The target is a type III secretion system chaperone from Thalassomonas, or possibly one domain of it.

Target sequence: MNNTTDILNQWLQEISSASDTPLSLDQSHRCFIGTNNNVDLMVCGDPLSENFSVFLHICDMKDITDIEVFQALLALNLKPAYTCGGALAYDEGKQSLILTFSHEYQGLTAREFGNMLENLSQAVAPLQEYVKTLFDDASTSIQEQTAPNPLQMLRI

The site spans a helical stretch of the target from Glu118 to Asp137, along with Lys79, Ala81, Tyr82 and Cys84. The binder is an 82-residue minibinder.

Starting design: QKVLLKITENGDVIIYIGEDEDLQAVKADIEGEGNNYPVLFDPSDPESVERAMEEVKNKPPKVRRAAIFFIMLFAARAASAQ

The predicted pose of the binder on its target:
């Protein structure tokens, strides 16, 4: 019986065969990959699933607390052109915005898997810039609206 | 082929792809309507992309964000097709 995570390991080994650092899944069925496009991604297998997942780091959200920003990010999930057909998610542990994809193992080769990772890593740059400017615009608006007037800051 | 973005104040986008002469006519129609933002560029020409980025720099935030996204998207697609 083929283990789906064994398939993913074989693909990772094959696409990294020319590299000094071979790729493989860790004990939690994850593999972190830094790309030449400055896009960090993670591949995740599930031995109980016919799908693997790809997670791409979009941006850090540590300083973002405005609910309207989160609402705008959720609204993007209705616009597949922005999300490359994936789903935006918030990683609470890392306080980061990630883009998530799920794909079946069936019908892929190691080459097609590698091409998919490369294509995703290149395709997210417009989204990263969009989100960065969204955060910058929201931060500017908040500062203008909530910047204290010295007289208004006087409290008993 | 060139790209023409028709962008609403809310950042909704309609995309036209075609030859410059056809898209210039559509752009003129959009400008005549006066309620949407047209952005015309050649995604394979870095100077055209830069001019489009500069053109949208001072537009309302939702328009600017949408415009920059699609300019980058089509420029990246043109680069990978080369």
């Amino acid at each position: 019986m083929n283990n789906t995570t064994d398939i993913l390991n074989q693909w990772l080994q094959e696409i990294s065969s020319a590299s000094d650092t071979p790729l493989s899944l860790d004990q939690s069925h994850r593999c972190f990959i830094g790309t030449n496009n400055n896009v960090d991604l993670m591949v995740c297998g599930d031995p109980l699933s016919e799908n693997f997942s790809v997670f791409l780091h979009i941006c850090d959200m540590k300083d973002i607390t405005d609910i309207e920003v989160f609402q705008a990010l959720l609204a993007l999930n209705l616009k597949p052109a922005y999300t490359c057909g994936g789903a935006l998610a918030y990683d609470e542990g890392k306080q980061s915005l990630i883009l998530t994809f799920s794909h079946e193992y069936q019908g892929l080769t190691a080459r097609e898997f590698g091409n998919m990772l490369e294509n995703l890593s290149q395709a997210v740059a417009p989204l990263q810039e969009y989100v960065k400017t969204l955060f910058d615009d929201a931060s500017t608006s908040i500062q203008e609206q909530t910047a204290p007037n010295p007289l208004q800051m006087l409290r008993i | 082929q060139k790209v023409l973005l028709k962008i609403t104040e809310n950042g909704d986008v309609i995309i036209y792809i075609g030859e410059d002469e056809d898209l210039q006519a559509v752009k003129a129609d959009i400008e005549g309507e006066g309620n949407n933002y047209p952005v015309l560029f050649d995604p394979s020409d870095p100077e055209s992309v830069e001019r489009a980025m500069e053109e949208v720099k001072n537009k309302p935030p939702k328009v600017r964000r949408a415009a920059i996204f699609f300019i980058m998207l089509f420029a990246a697609r043109a680069a990978s097709a080369q």

All structures and binding outcomes here are computed, not measured. Each round makes substitutions in the baseline, the best binder so far, and is compared with it. At the outset, the prediction cannot place the binder reliably on the target.

## Round 1: Leu73Phe

What does Leu73Phe, in the binder's third helix, do to the starting design?

Predicted binding is essentially unchanged. Neither version settles into a dependable position, so there are no contacts to compare and little to learn about the larger side chain. Leu73 stays.

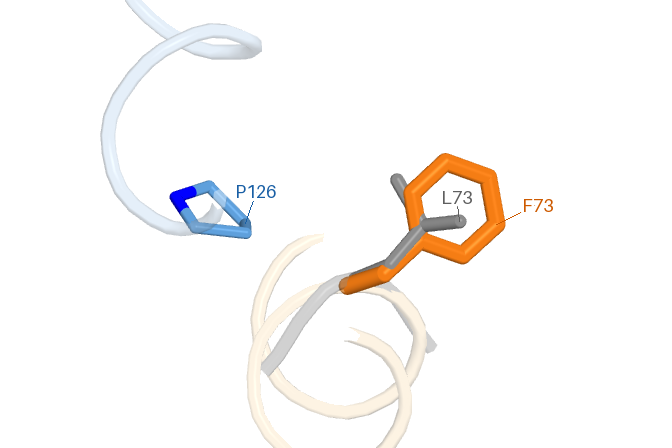
Leu73Phe near target Pro126, with the old side chain in gray, the new one in orange and the target in blue. Each close-up shows one of several predicted models, with close polar atoms joined by dashes; the text counts only contacts that most of the models share.

## Round 2: Phe69Tyr

How does the design respond to Phe69Tyr, one helical turn earlier?

Computed binding goes up, and a defined interface appears. Tyr69 rests against target Tyr82, Pro126 and Leu127 and forms a hydrogen bond to the Tyr82 backbone. The ring suits this nonpolar patch, and the added hydroxyl plausibly helps fix its orientation. This variant becomes the baseline.

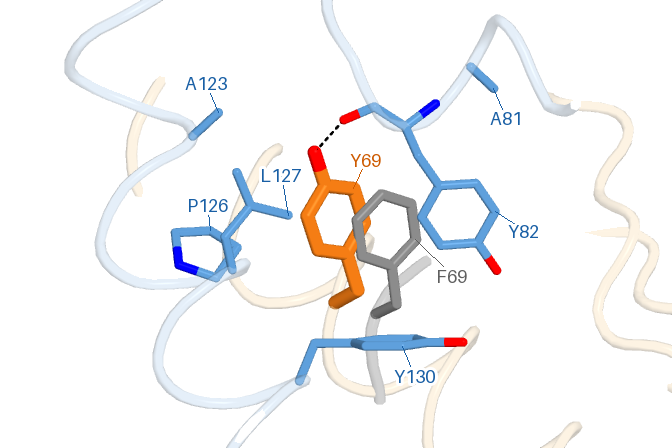
Phe69Tyr among target Ala81, Tyr82, Ala123, Pro126, Leu127 and Tyr130.

## Round 3: Ala66Leu

What follows from Ala66Leu on the same helix?

Predicted binding is greatly reduced. Ala66 only grazes target Tyr82 and Tyr130, and with leucine the binder has no reliable placement. A light contact need not mean spare room: the larger side chain probably crowds the two rings. Ala66 is kept.

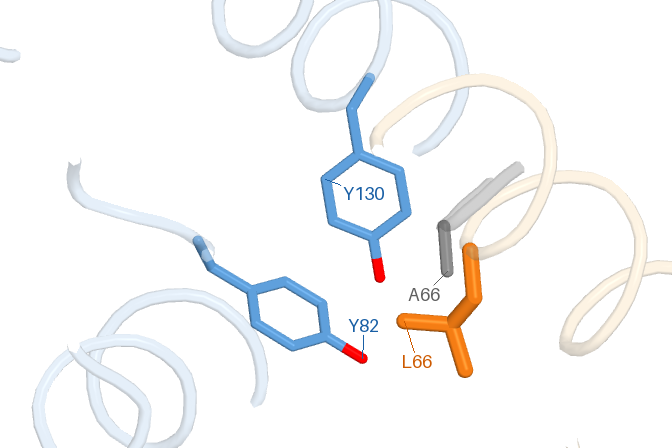
Ala66Leu beside target Tyr82 and Tyr130.

## Round 4: Met72Ala

How does Met72Ala, also in the third helix, compare with the baseline?

It ranks far worse. Met72 lies across target Ala125, Pro126 and Glu129, whereas the alanine variant cannot be positioned with confidence. A methyl group is presumably too short to cover the surface that methionine's flexible, nonpolar chain reaches. Met72 remains.

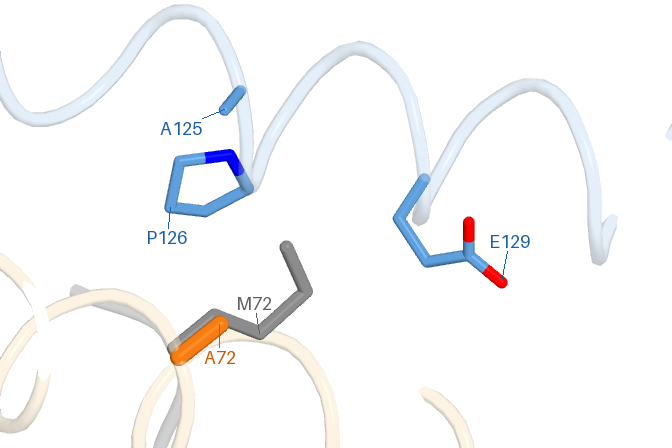
Met72Ala with target Ala125, Pro126 and Glu129.

## Round 5: Asn10Asp

What is the effect of Asn10Asp, in a binder loop?

Predicted binding is improved. Both residues hydrogen-bond to target Lys79 through their backbone, so no new contact accounts for the gain. A negative charge near the lysine may help, at almost no change in size. Asp10 joins the baseline.

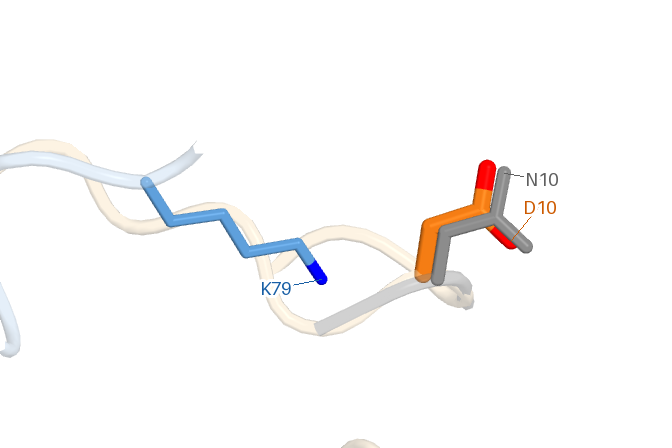
Asn10Asp next to target Lys79.

## Round 6: Tyr69Phe

With Asp10 in place, what does Tyr69Phe do?

Computed binding goes down sharply. Tyr69 has its hydrogen bond to the backbone of target Tyr82 and its contacts with Tyr82, Pro126 and Leu127, but with phenylalanine the arrangement becomes uncertain. In this particular sequence, the binder appears to depend on the hydroxyl. Tyr69 is retained.

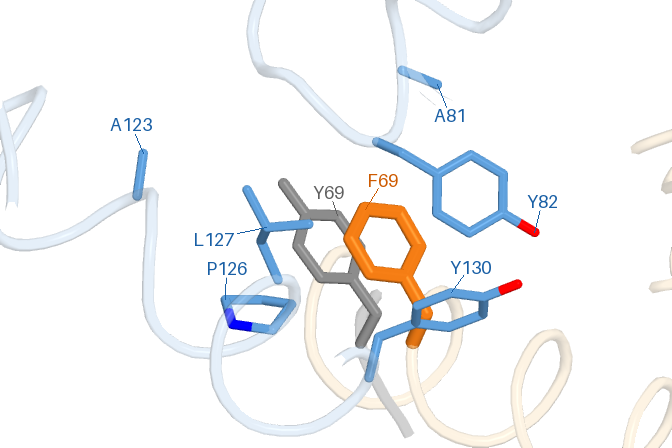
Tyr69Phe amid target Ala81, Tyr82, Ala123, Pro126, Leu127 and Tyr130.

## Round 7: Asp12Gln

How does Asp12Gln, in the binder's second strand, fare?

It is computed to be strongly unfavorable. Old and new side chains both just brush target Lys79, so the contacts do not explain the drop. Losing a negative charge near the lysine is one possible cause. Asp12 stays.

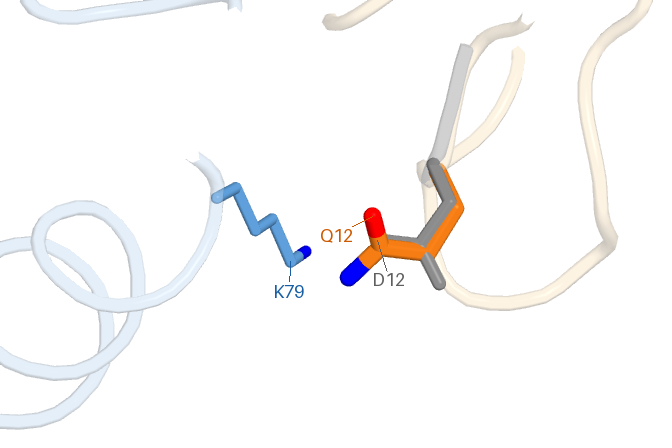
Asp12Gln near target Lys79.

## Round 8: Pro61Glu

What happens with Pro61Glu, early in the third helix?

Predicted binding is reduced. Pro61 makes only glancing contact with target Asp137, while glutamate presses against it and brings two negative charges together. Their repulsion likely outweighs the extra contact, and the baseline keeps Pro61.

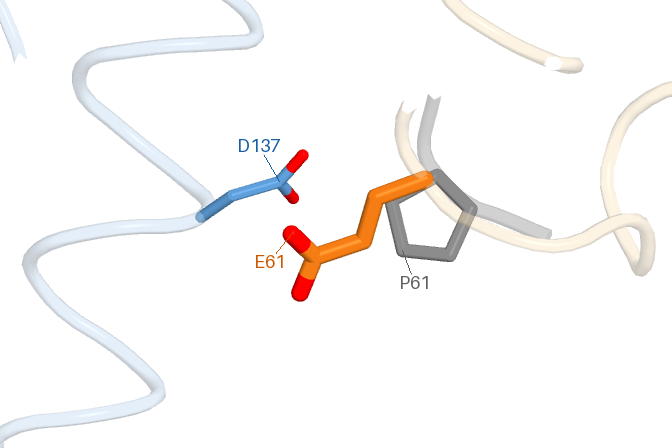
Pro61Glu beside target Asp137.

## Round 9: Asp10Gln, Ala66Trp and Ser80Thr

What comes of combining Asp10Gln in the loop with Ala66Trp and Ser80Thr in the third helix?

The variant ranks far worse, and its placement is unreliable. In the baseline, Asp10 has its backbone bond to target Lys79, Ala66 skims target Tyr82 and Tyr130, and Ser80 hydrogen-bonds to target Glu118 and Gln122. Crowding by tryptophan would fit round 3, but the lost charge or threonine's added methyl could also matter. None is carried forward.

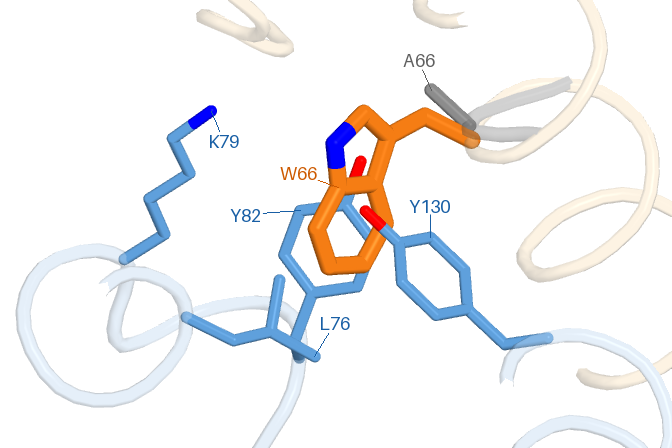
Ala66Trp, with the variant laid onto the earlier design's pose, and target Leu76, Lys79, Tyr82 and Tyr130.

## Round 10: Phe70Met

Where does Phe70Met, in the third helix, leave the design?

Computed binding falls steeply. Phe70 sits against target Ala81 and Tyr82, and the methionine variant finds no dependable position. Both side chains are hydrophobic, which suggests that the ring's flat, rigid shape matters here. Phe70 is kept.

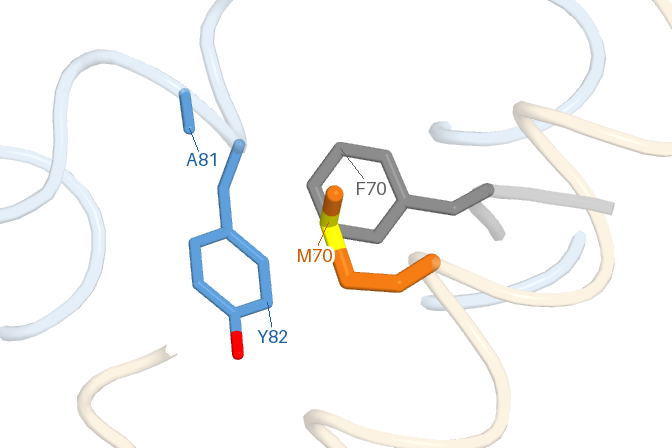
Phe70Met with target Ala81 and Tyr82.

## Round 11: Phe74Tyr

What does Phe74Tyr, a turn further along, change?

Predicted binding is improved. Neither residue makes consistent contact with the target, so the interface offers no direct explanation. The hydroxyl might influence the binder's own structure. Tyr74 enters the baseline.

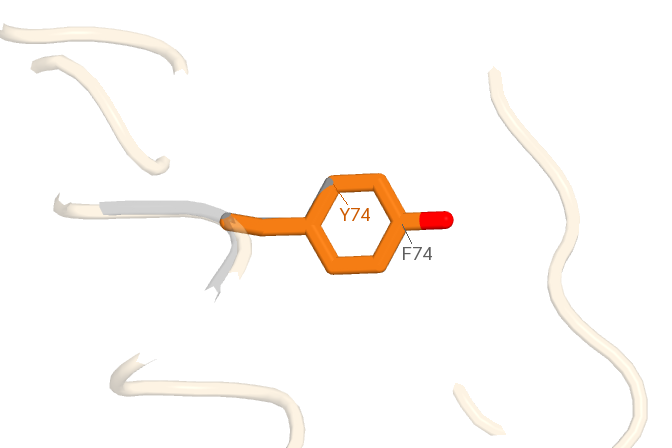
Phe74Tyr, with no target residue close enough to be drawn.

## Round 12: Phe70Glu, Met72Lys and Arg77Gln

How do Phe70Glu, Met72Lys and Arg77Gln act together on the third helix?

The combination is computed to be highly unfavorable, leaving no well-defined complex. Beforehand, Phe70 covers target Ala81 and Tyr82, Met72 covers target Ala125, Pro126 and Glu129, and Arg77 lightly meets target Cys84, Asn119 and Gln122. Putting charges into two largely nonpolar contacts is a likely cost, though the three effects cannot be separated. The baseline stands.

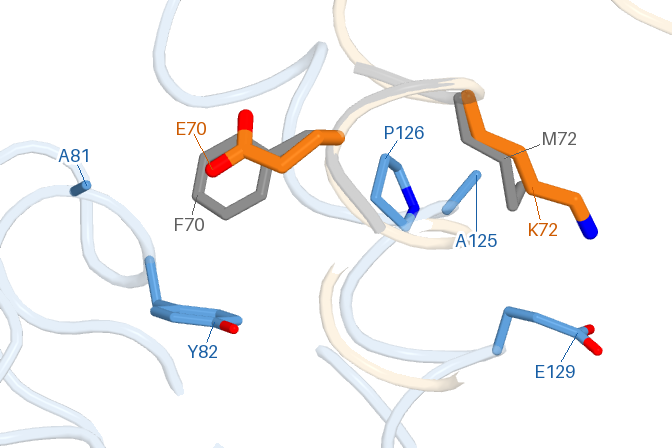
Met72Lys and Phe70Glu, laid onto the earlier design's pose, with target Ala81, Tyr82, Ala125, Pro126 and Glu129.

## Round 13: Leu73Pro

What is the result of Leu73Pro?

Predicted binding is much reduced. Leu73 now nestles against target Gln122, Ala123 and Pro126, but the proline variant cannot be placed reliably. Proline has less reach and lacks the backbone NH that a helix uses for hydrogen bonding, so it may both shrink the contact and distort the helix. Leu73 remains.

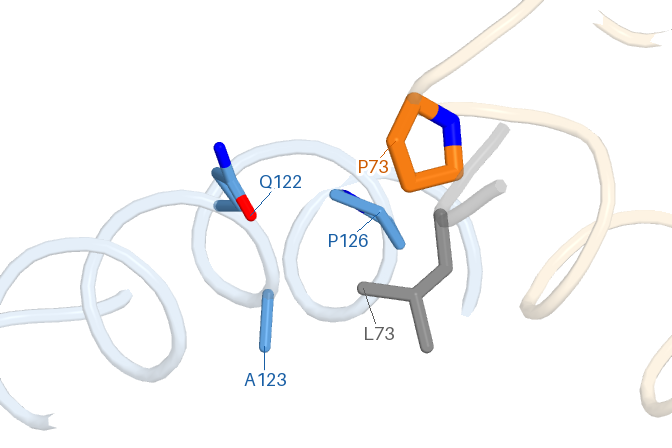
Leu73Pro, laid onto the earlier design's pose, with target Gln122, Ala123 and Pro126.

## Round 14: Asp12Arg, Arg65Val and Ala66Met

How does the binder take Asp12Arg in the strand, with Arg65Val and Ala66Met in the third helix?

Computed binding goes down by a wide margin, and the binder's position becomes uncertain. In the current baseline, Asp12 forms a salt bridge with target Lys79. Arg65 forms another with target Asp137 while lying along Tyr130, Thr133 and Leu134, and Ala66 is at the edge of contact with target Tyr82 and Tyr130.

The substitutions reverse one paired charge, remove another and add bulk where space seems tight. Any of these could be responsible, and all three are discarded.

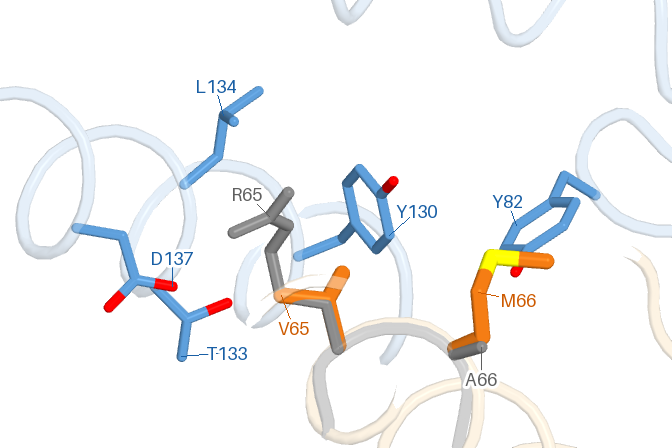
Arg65Val and Ala66Met, laid onto the earlier design's pose, with target Tyr82, Tyr130, Thr133, Leu134 and Asp137.

## Round 15: Glu21Asp

What about Glu21Asp, in the binder's first helix?

Predicted binding is about the same. The side chain shortens but keeps its charge, and neither form has a lasting contact with the target, which fits the lack of effect. Glu21 stays.

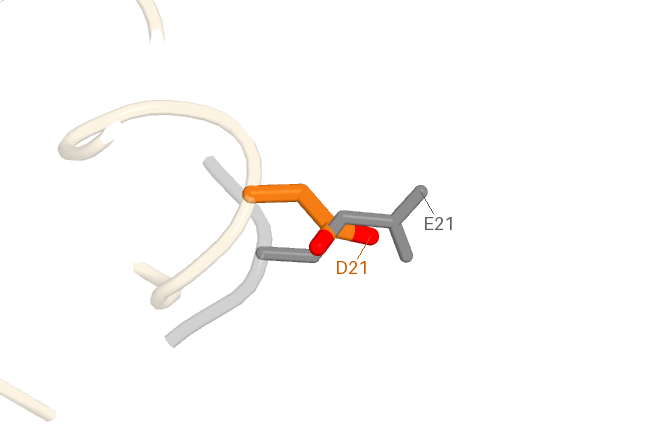
Glu21Asp, with no target residue near enough to show.

## Round 16: Glu9Pro, Lys59Leu and Tyr69Phe

What happens when two loop substitutions, Glu9Pro and Lys59Leu, accompany Tyr69Phe?

The variant ranks better, and all three pass into the baseline. Positions 9 and 59 have no persistent target contact before or after. Phe69 gives up the hydrogen bond to the backbone of target Tyr82, keeps its contacts with Tyr82, Pro126 and Leu127, and adds one with target Tyr130.

Tyr69Phe alone is very costly in round 6, so its effect evidently depends on the surrounding sequence. Pro9, Leu59 or the earlier Tyr74 may steady the binder enough to make the hydroxyl dispensable, but no single substitution can be credited.

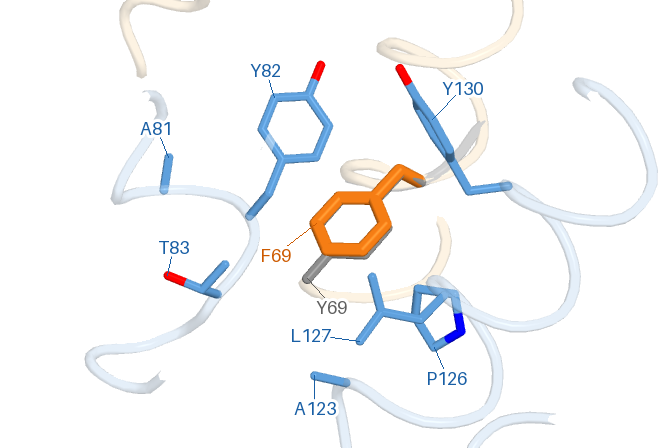
Tyr69Phe with target Ala81, Tyr82, Thr83, Ala123, Pro126, Leu127 and Tyr130.

## Round 17: Phe70Met

How does Phe70Met behave in this new background?

Predicted binding is again greatly reduced. Phe70 still leans on target Ala81 and Tyr82, and methionine again leaves the placement in doubt. Seeing this in two backgrounds strengthens the inference that the ring's shape matters. Phe70 is retained.

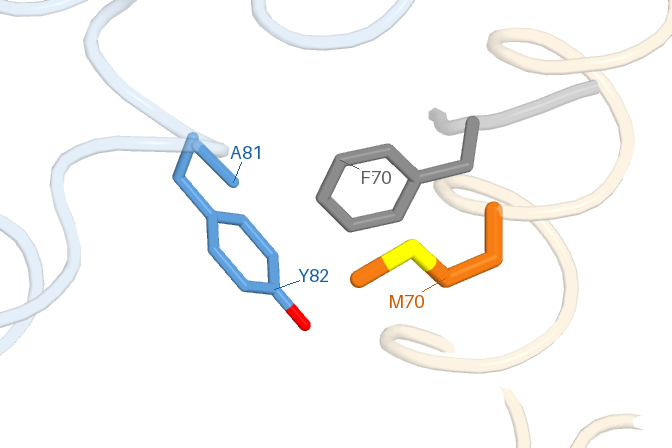
Phe70Met beside target Ala81 and Tyr82.

## Round 18: Met72Asp

What does Met72Asp do to the baseline?

It is computed to be strongly unfavorable. Of methionine's contacts with target Ala125, Pro126 and Glu129, aspartate keeps only Pro126. As with alanine, a short side chain seems unable to span the patch, and a negative charge near Glu129 may add to the cost. Met72 stays.

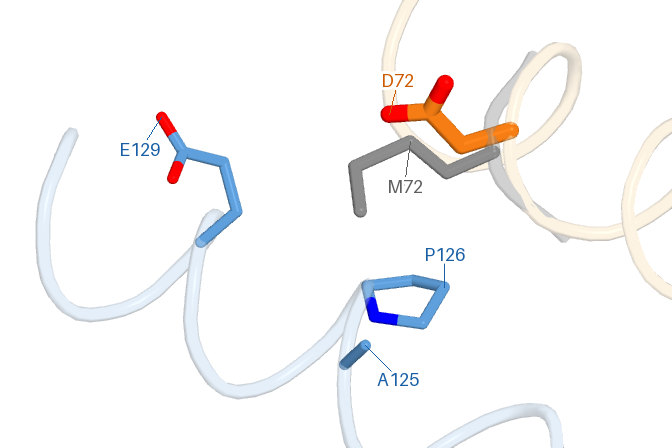
Met72Asp with target Ala125, Pro126 and Glu129.

## What this target wants

The best design comes from round 16. It ranks far better than the start and has a confidently predicted interface, differing by Glu9Pro, Asn10Asp, Lys59Leu and Phe74Tyr.

Final design: QKVLLKITPDGDVIIYIGEDEDLQAVKADIEGEGNNYPVLFDPSDPESVERAMEEVKNLPPKVRRAAIFFIMLYAARAASAQ

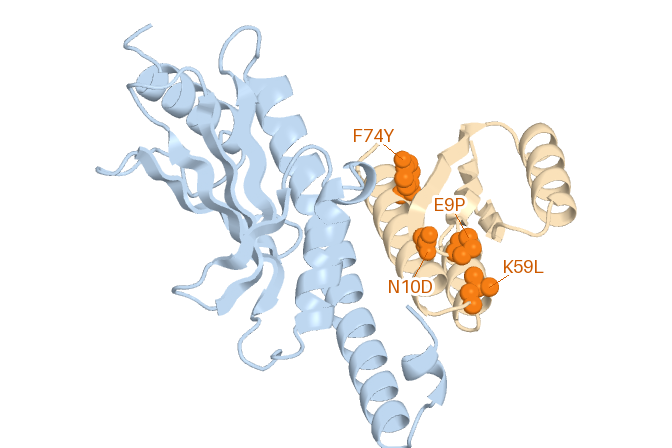
The final complex, with the target in pale blue, the binder in pale orange and side chains that differ from the start as orange spheres.

The predictions favor a nonpolar helical face centered on target Tyr82 and Pro126. On the binder, that means an aromatic ring at 69, phenylalanine at 70, a long nonpolar chain such as methionine at 72, a helix-compatible hydrophobic residue such as leucine at 73, and a small residue at 66. Whether tyrosine or phenylalanine suits 69 depends on the rest of the sequence.

Around this core, the predictions favor complementary charges. Binder Asp10 and Asp12 meet target Lys79 through a backbone hydrogen bond and a salt bridge, respectively, while binder Arg64 and Arg65 pair with target Asp137. Binder Gly11 adds a backbone hydrogen bond to target Tyr82, and Ser80 bonds to target Gln122. Positions 64 and 11 are untested, and 65 and 80 are changed only in combinations.

The results argue against bulk at binder position 66, methionine at 70, short side chains at 72, proline at 73, loss of the negative charge at 12 and an acid at 61. Residues away from the interface also deserve attention, since Tyr74 improves predicted binding without any steady contact with the target.